Changing a minibinder against the N-terminal domain of RimO

The target is the MTTase N-terminal domain of ribosomal protein uS12 methylthiotransferase RimO from Chlorobium phaeobacteroides.

Target sequence: RSIFLLSLGCSKNTVDSERLIGQARRKGLSFTNEPDEADIVIINTCGFIADAKTESIDEILAAAEKRKNGEIEALYVMGCLSALYAAELRAELPEVDRFFGTADLPEILNILGTAYD

Starting binder sequence: PSIPEAVEKLIEEFSKLIEEGEDIEETARRFVKNIKNENLLRQFRILLSHKYPSLKDFLQEIKNN

Predicted structure:
């Protein structure tokens, strides 16, 4: 239905997020700027500096609570923190429906399109 | 302090004790036992197991005391 995308950290993540939004909109997917209105949450993470790393994990944990409580239908995590900390995050965060690495836009778009067909 | 600030301080404290020669598994057990906030504990386990990969299985083993 509607997607909230949280882009954390750096200008590279902003560019990747803008590409995702643009391609998803061409496929008919809707985005909202209101996190409380979203059915799907995507967090584009940064893990290159300590402040961004811990802030990214905190945002994932907050979104995981919403997923656990049924406030959102799906939670996806992408970006460099997801790639660097894949094993640790998967072990600790079963609430996340899928983890993606950097530049996995085609895979993300396929899952979003399939979930809404 | 925010949870990101608190977990960074805990990791720094842990690392300092290891540099001083404390046993890594005994120190990890003590830190895990003393962290009461669940979100803080989950962040601590993620960051600690990444920094000290040898603790990964141990941290999962003691997850329930």
């Amino acid at each position: 239905r509607s997607i909230f995308l949280l882009s954390l950290g750096c200008s590279k993540n902003t560019v990747d997020s803008e590409r995702l939004i643009g391609q998803a909109r061409r496929k008919g997917l809707s985005f909202t700027n209101e996190p409380d209105e979203a059915d799907i949450v995507i967090i584009n993470t940064c893990g290159f500096i300590a402040d961004a790393k811990t802030e990214s994990i905190d945002e994932i944990l907050a979104a995981a609570e919403k997923r656990k409580n049924g406030e959102i239908e799906a939670l996806y995590v992408m970006g460099c923190l997801s790639a660097l900390y894949a094993a640790e995050l998967r072990a600790e965060l079963p609430e996340v429906d899928r983890f993606f690495g950097t530049a996995d836009l085609p895979e993300i778009l396929n899952i979003l399109g399939t979930a809404y067909d | 302090p925010s949870i990101p600030e608190a977990v960074e301080k805990l990791i720094e404290e842990f690392s300092k004790l290891i540099e001083e020669g404390e046993d890594i598994e005994e120190t990890a057990r003590r830190f895990v036992k003393n962290i009461k906030n669940e979100n803080l504990l989950r962040q601590f386990r993620i960051l600690l197991s990444h920094k000290y990969p040898s603790l990964k299985d141990f941290l999962q083993e003691i997850k329930n005391n």

All structures and binding effects described here come from computer prediction, not laboratory measurement.

Step 1 begins from the starting binder, the first baseline, or best design so far. Applied to this binder, R42->E is predicted to be very detrimental to binding. From helix 3, the binder's R42 lies against target L61 and E92, hydrogen bonds to the E92 backbone and forms salt bridges with E92 and E95. Glutamate reverses its charge, probably repelling both acidic partners, and the variant has no reliable docked position.

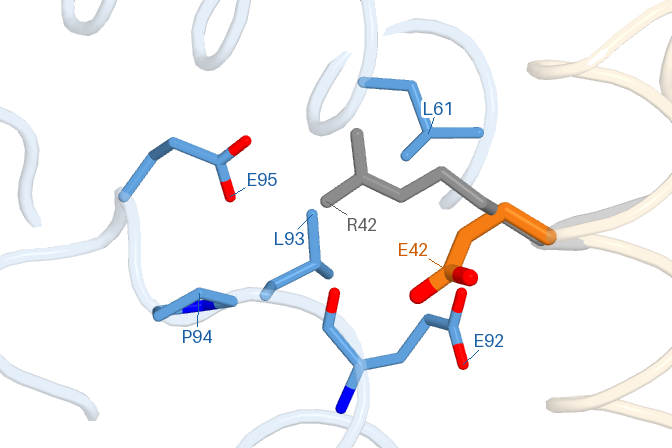
R42->E laid onto the baseline pose near target L61, E92 and E95, with the old side chain gray, the new one orange and target residues blue. Only one of the repeated predictions is pictured each time, with dashes for its possible hydrogen bonds; the text goes by what most predictions agree on, which may be fewer bonds.

In step 2, modelling suggests that R45->E greatly hinders recognition of the target. R45, also on the binder's helix 3, makes another salt bridge with target E92. The variant cannot be placed with confidence, plausibly because that attraction becomes repulsion.

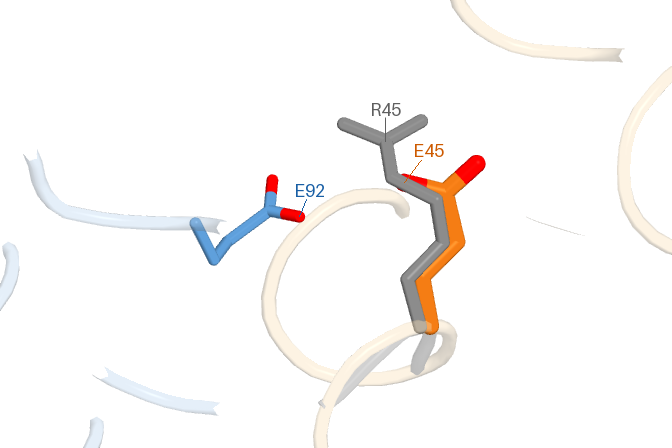
R45->E laid onto the baseline pose, beside target E92.

With R45->N and H50->R together in step 3, the binder likely ranks below the baseline. Neutral asparagine cannot keep the salt bridge to target E92, while arginine replaces a helix 3 histidine that rests on target Y85 and E88 and hydrogen bonds to E88. The pose becomes uncertain, and either change could be responsible.

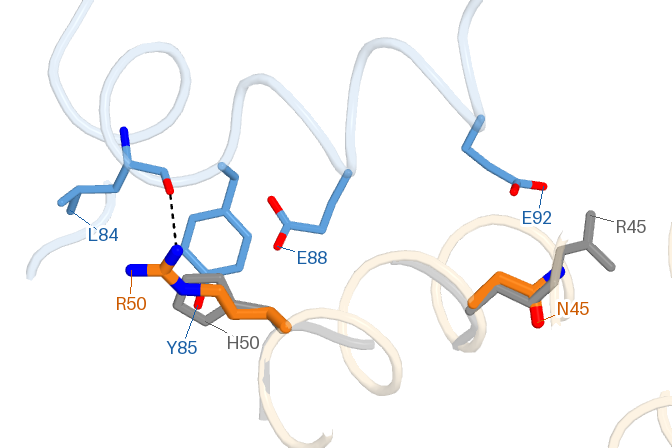
R45->N and H50->R with target Y85, E88 and E92.

The H50->K variant of step 4 shows poorer predicted binding and no dependable pose. Lysine might seem a good partner for target E88, but its flexible chain may not reproduce the way the histidine ring fits against both that residue and Y85.

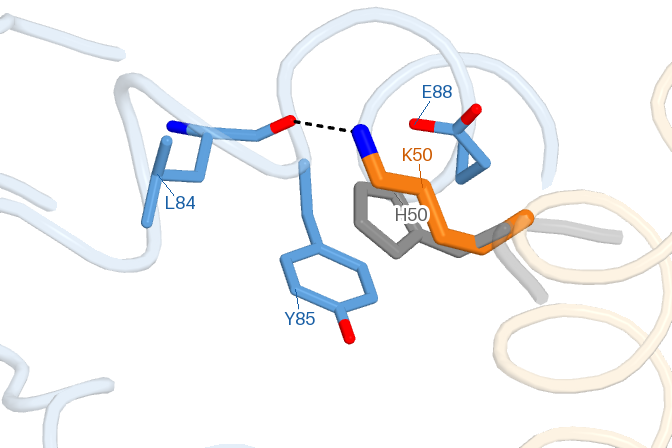
H50->K with target L84, Y85 and E88.

Step 5 examines N39->D with R42->G, and the computed result is a large loss relative to the baseline, with docking unresolved. The binder's N39, on helix 3, only grazes target L61. Glycine removes the whole R42 side chain and can weaken a helix, making it the likelier cause, though the added negative charge may contribute.

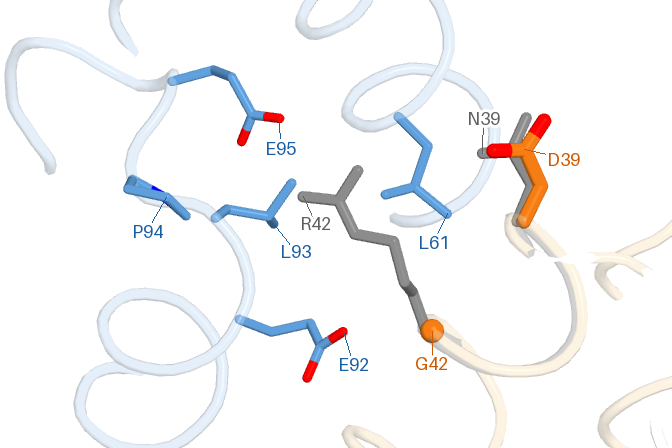
N39->D and R42->G laid onto the baseline pose near target L61, E92 and E95.

In step 6, pairing R45->K with S49->L is expected to hinder binding severely. Lysine keeps the charge facing target E92 but has less reach and fewer hydrogen bond donors than arginine. Leucine adds bulk on helix 3 where serine just brushes target E88. No trustworthy pose emerges, and the two effects cannot be separated.

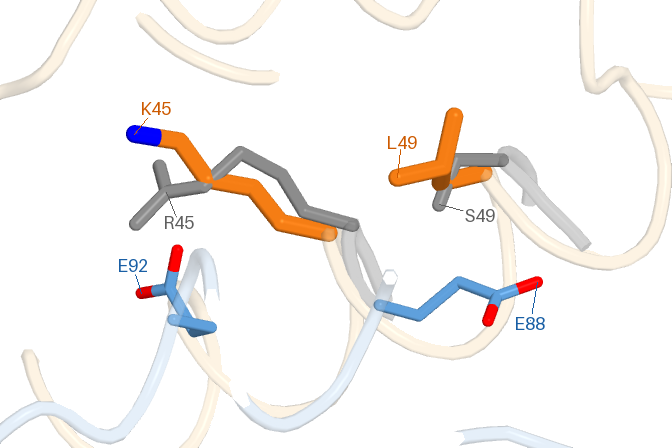
R45->K and S49->L with target E88 and E92.

Applied in step 7, H50->Q is predicted to be detrimental to binding and leaves the placement in doubt. Glutamine could in principle hydrogen bond to target E88, but it has no ring to set against Y85. Together with the lysine result, this suggests that histidine's shape matters here.

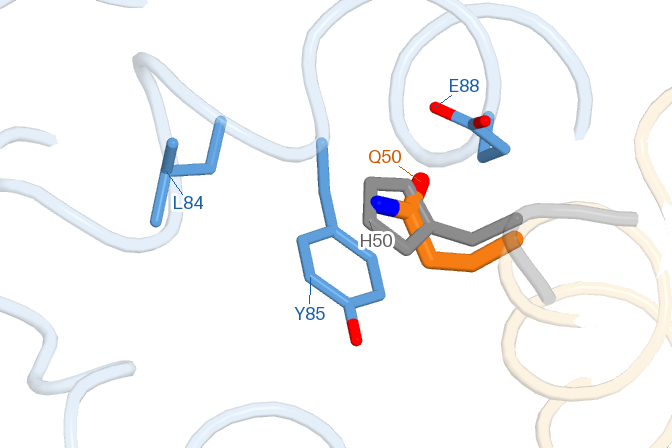
H50->Q with target L84, Y85 and E88.

For step 8, the model suggests that R42->Q strongly impairs recognition, and it finds no convincing pose. Glutamine is polar but neutral, so it cannot form salt bridges with target E92 and E95. Losing the positive charge appears costly even without adding a negative one.

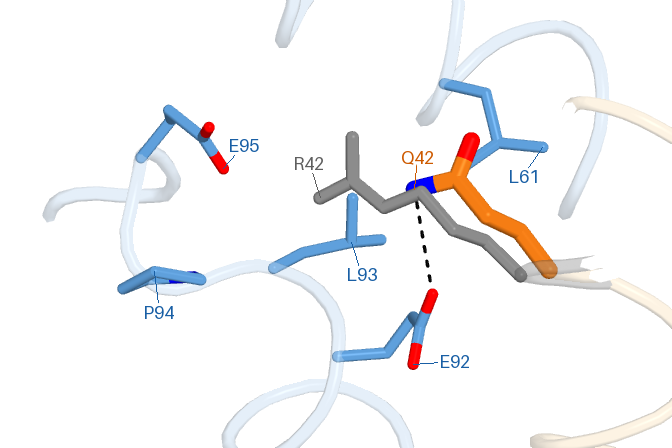
R42->Q with target L61, E92 and E95.

With R42->N in step 9, the binder likely ranks far below the baseline, again without a settled position. Asparagine is neutral and shorter still, and probably supplies neither arginine's reach across target L61 nor its grip on the two glutamates.

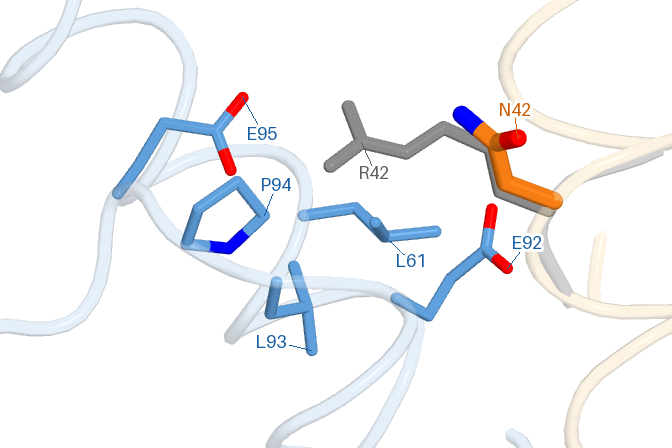
R42->N laid onto the baseline pose near target L61, E92 and E95.

The E8->Y variant of step 10 shows essentially unchanged predicted binding. On helix 1, the binder's E8 touches target T54, and tyrosine keeps that contact while also reaching A50. Elsewhere, binder K56 meets target A87, but binder L47 leaves target K53. These shifts may cancel, and the change is not kept.

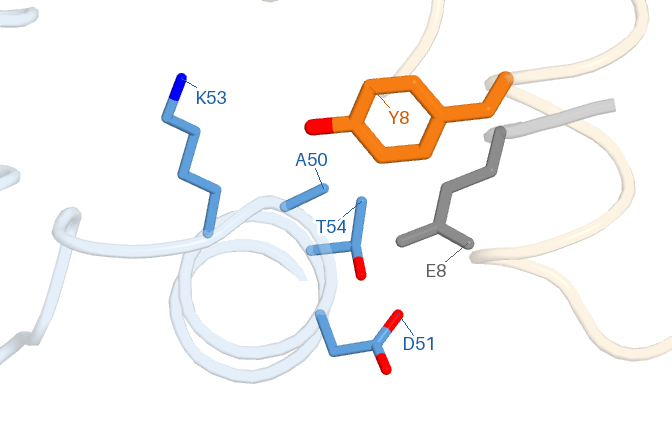
E8->Y with target A50, D51, K53 and T54.

Step 11 examines I46->L, and the modelled result is a loss of binding. The binder's I46, on helix 3, nestles against target I57, L89 and E92. Leucine is equally large and hydrophobic but branches farther from the backbone. Its pose is unreliable, and the loss suggests that this patch is sensitive to shape.

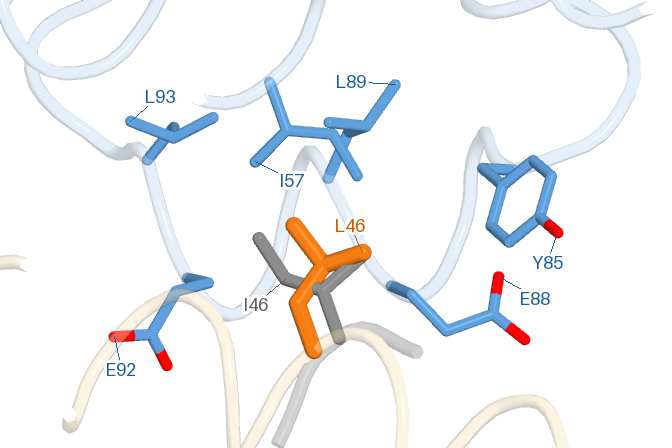
I46->L with target I57, L89 and E92.

In step 12, combining R42->G with L47->F is expected to hinder binding greatly. The arginine's salt bridges are forfeited, and a bulkier ring replaces the helix 3 leucine lying against target K53. With no credible pose, and an R42 replacement that could explain the loss alone, little can be said about phenylalanine.

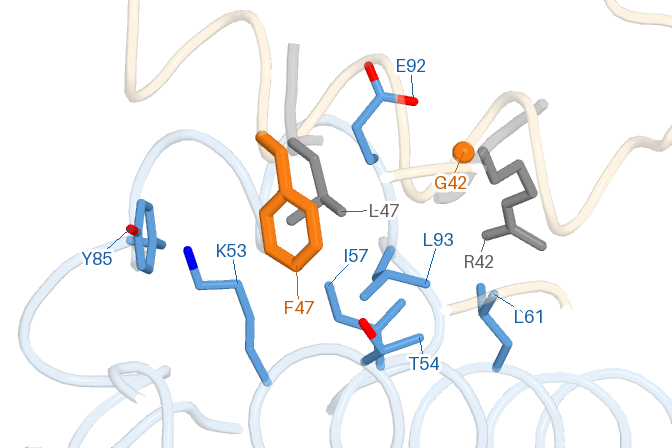
R42->G and L47->F with target K53, I57, L61 and E92.

Applied together in step 13, R42->Q and R45->E are predicted to be highly detrimental, as each is separately. Both arginines that pair with target E92 are gone, with a like charge in place of one, and the binder finds no clear resting place.

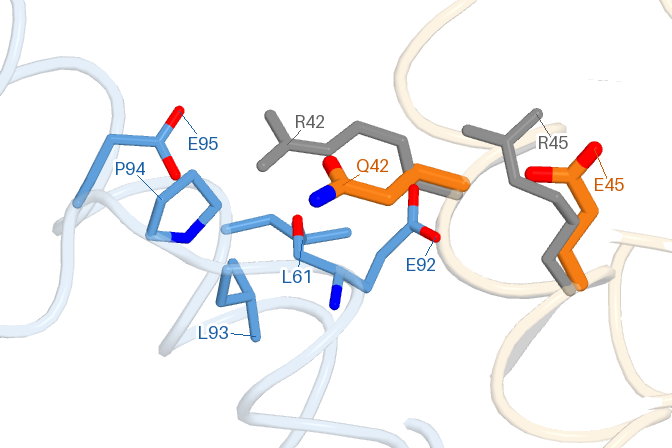
R42->Q and R45->E laid onto the baseline pose near target L61, E92 and E95.

In step 14, the model suggests that Q43->F weakens recognition. The binder's Q43, on helix 3, contacts target I57 and L61 and hydrogen bonds to D58. Phenylalanine gives up that bond, and its broad, rigid ring may fit poorly, although the docking is too uncertain to show this.

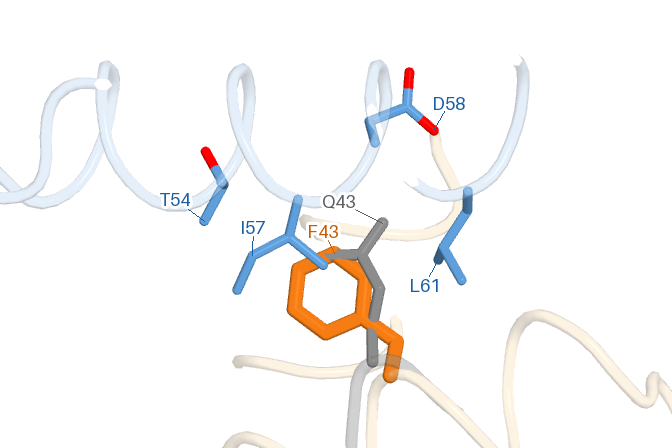
Q43->F with target T54, I57, D58 and L61.

With L47->G in step 15, the binder likely ranks far below the baseline, and its placement is doubtful. Glycine leaves nothing to rest on target K53. The loss is large for so modest a contact, so a loosening of the binder's helix 3 may also be involved.

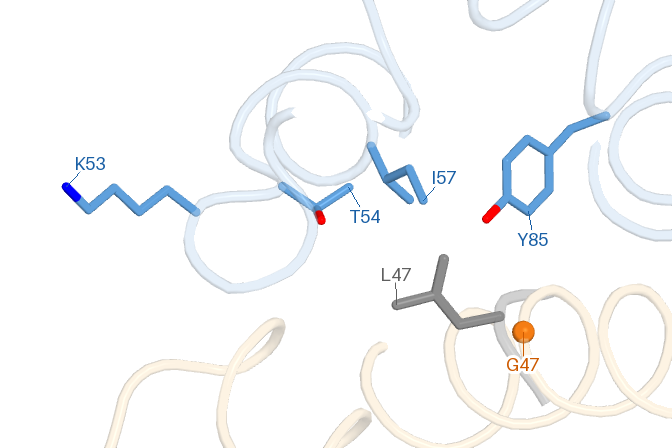
L47->G with target K53, T54, I57 and Y85.

The Q43->M variant of step 16 shows much better predicted binding. Methionine loses the hydrogen bond to target D58 but lies along T54, I57, D58 and L61. Binder N39 now settles against target L61, and binder K56 gains a salt bridge with target E88. Since phenylalanine is also nonpolar, methionine's advantage probably comes from a slender, flexible chain that follows the surface. This variant becomes the baseline.

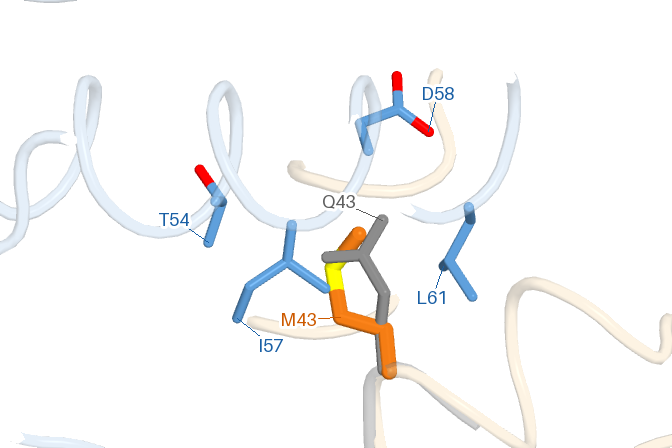
Q43->M with target T54, I57, D58 and L61.

Step 17 examines P4->Y, and the computed result is a large loss relative to the new baseline. The binder's P4, on helix 1, sits against target T54 and D58. Tyrosine keeps T54 and hydrogen bonds to D51, but leaves D58. Binder I46 gains contact with target E88, while binder R42 and K56 lose their packing on target E92 and E88, respectively. The larger ring may shift the binder at the expense of more valuable contacts.

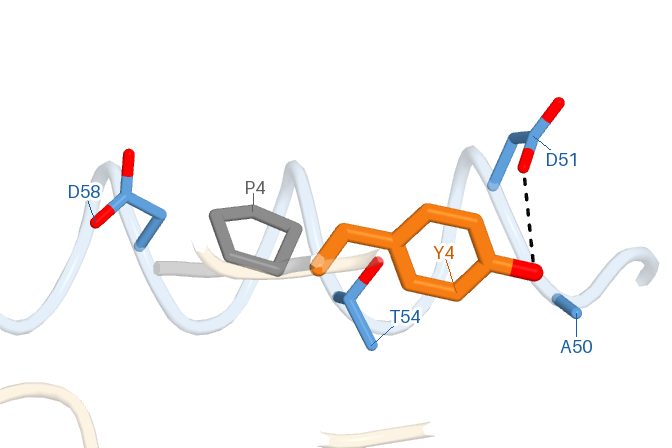
P4->Y with target A50, D51, T54 and D58.

In step 18, making K56->L and D57->E together on helix 4 is expected to help binding. Leucine gives up lysine's salt bridge with target E88 but packs against both A87 and E88. Binder position 57 has no lasting target contact before or after. The nonpolar packing is the more visible explanation, though glutamate also favors helices more than aspartate does, and neither change is tested alone. Both enter the baseline.

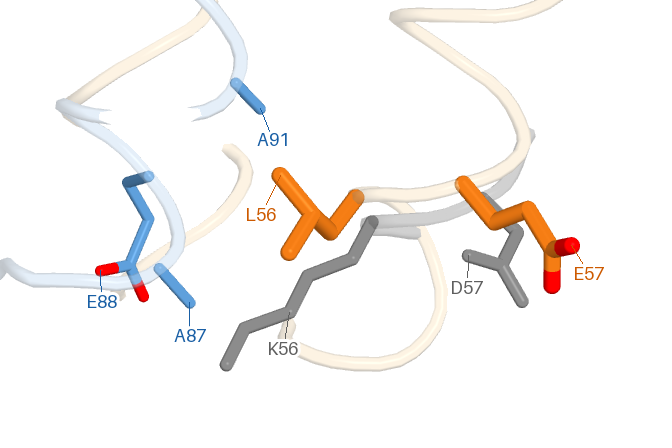
K56->L and D57->E with target A87, E88 and A91.

Applied in step 19, R45->I with L56->V is predicted to be very detrimental to binding. Isoleucine loses the salt bridge and only skims target E92, while the shorter valine leaves target A87 and E88 and scarcely reaches A91. New contacts from binder S49 to target E88 and binder K63 to target E92 apparently do not compensate. Either change could account for the loss, and neither is kept.

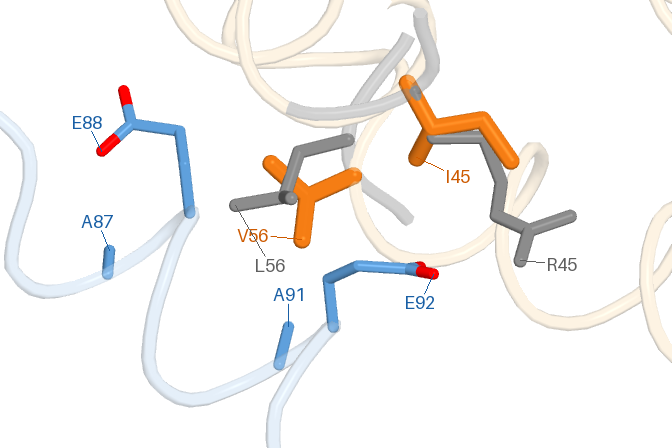
R45->I and L56->V with target A87, E88, A91 and E92.

The best design overall comes from step 18 and carries Q43->M, K56->L and D57->E. It is predicted to bind far better than the starting binder, with a confidently modelled interface.

Final binder sequence: PSIPEAVEKLIEEFSKLIEEGEDIEETARRFVKNIKNENLLRMFRILLSHKYPSLLEFLQEIKNN

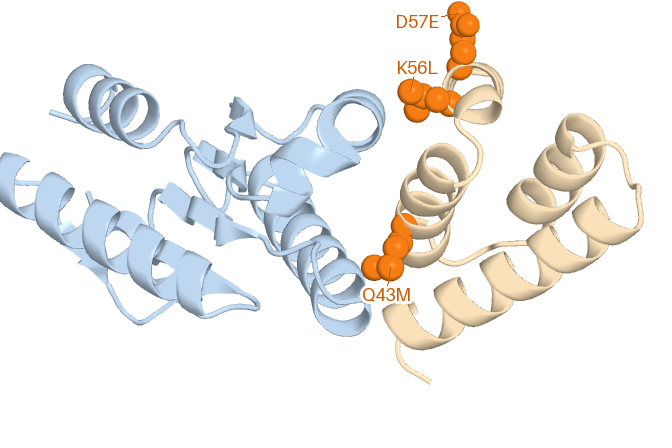
The final complex, with the target pale blue, the binder pale orange and side chains that differ from the start as orange spheres.

The predictions favor a binder whose helix 3 meets the target's acidic patch with positive charge: arginine at 42 for target E92 and E95, and arginine at 45 for E92. Alongside these, they favor well-fitted nonpolar side chains, with methionine at 43 across target T54 to L61, isoleucine at 46 against I57 and L89, and leucine at 47 against K53 and I57. Histidine at 50 suits target Y85 and E88.

On helix 4, the favored design sets L56, accompanied by E57, against target A87 and E88. Binder Q60 and K63 add a hydrogen bond and a salt bridge to target E92, though their importance is untested. On helix 1, proline is preferred to tyrosine at 4, while position 8 accepts glutamate or tyrosine.

The predictions argue against neutral or acidic residues in place of the two arginines, phenylalanine at 43, leucine at 46, glycine at 47, and lysine or glutamine at 50. Matching the charge and shape of this surface appears to count for more than adding bulk or an extra hydrogen bond.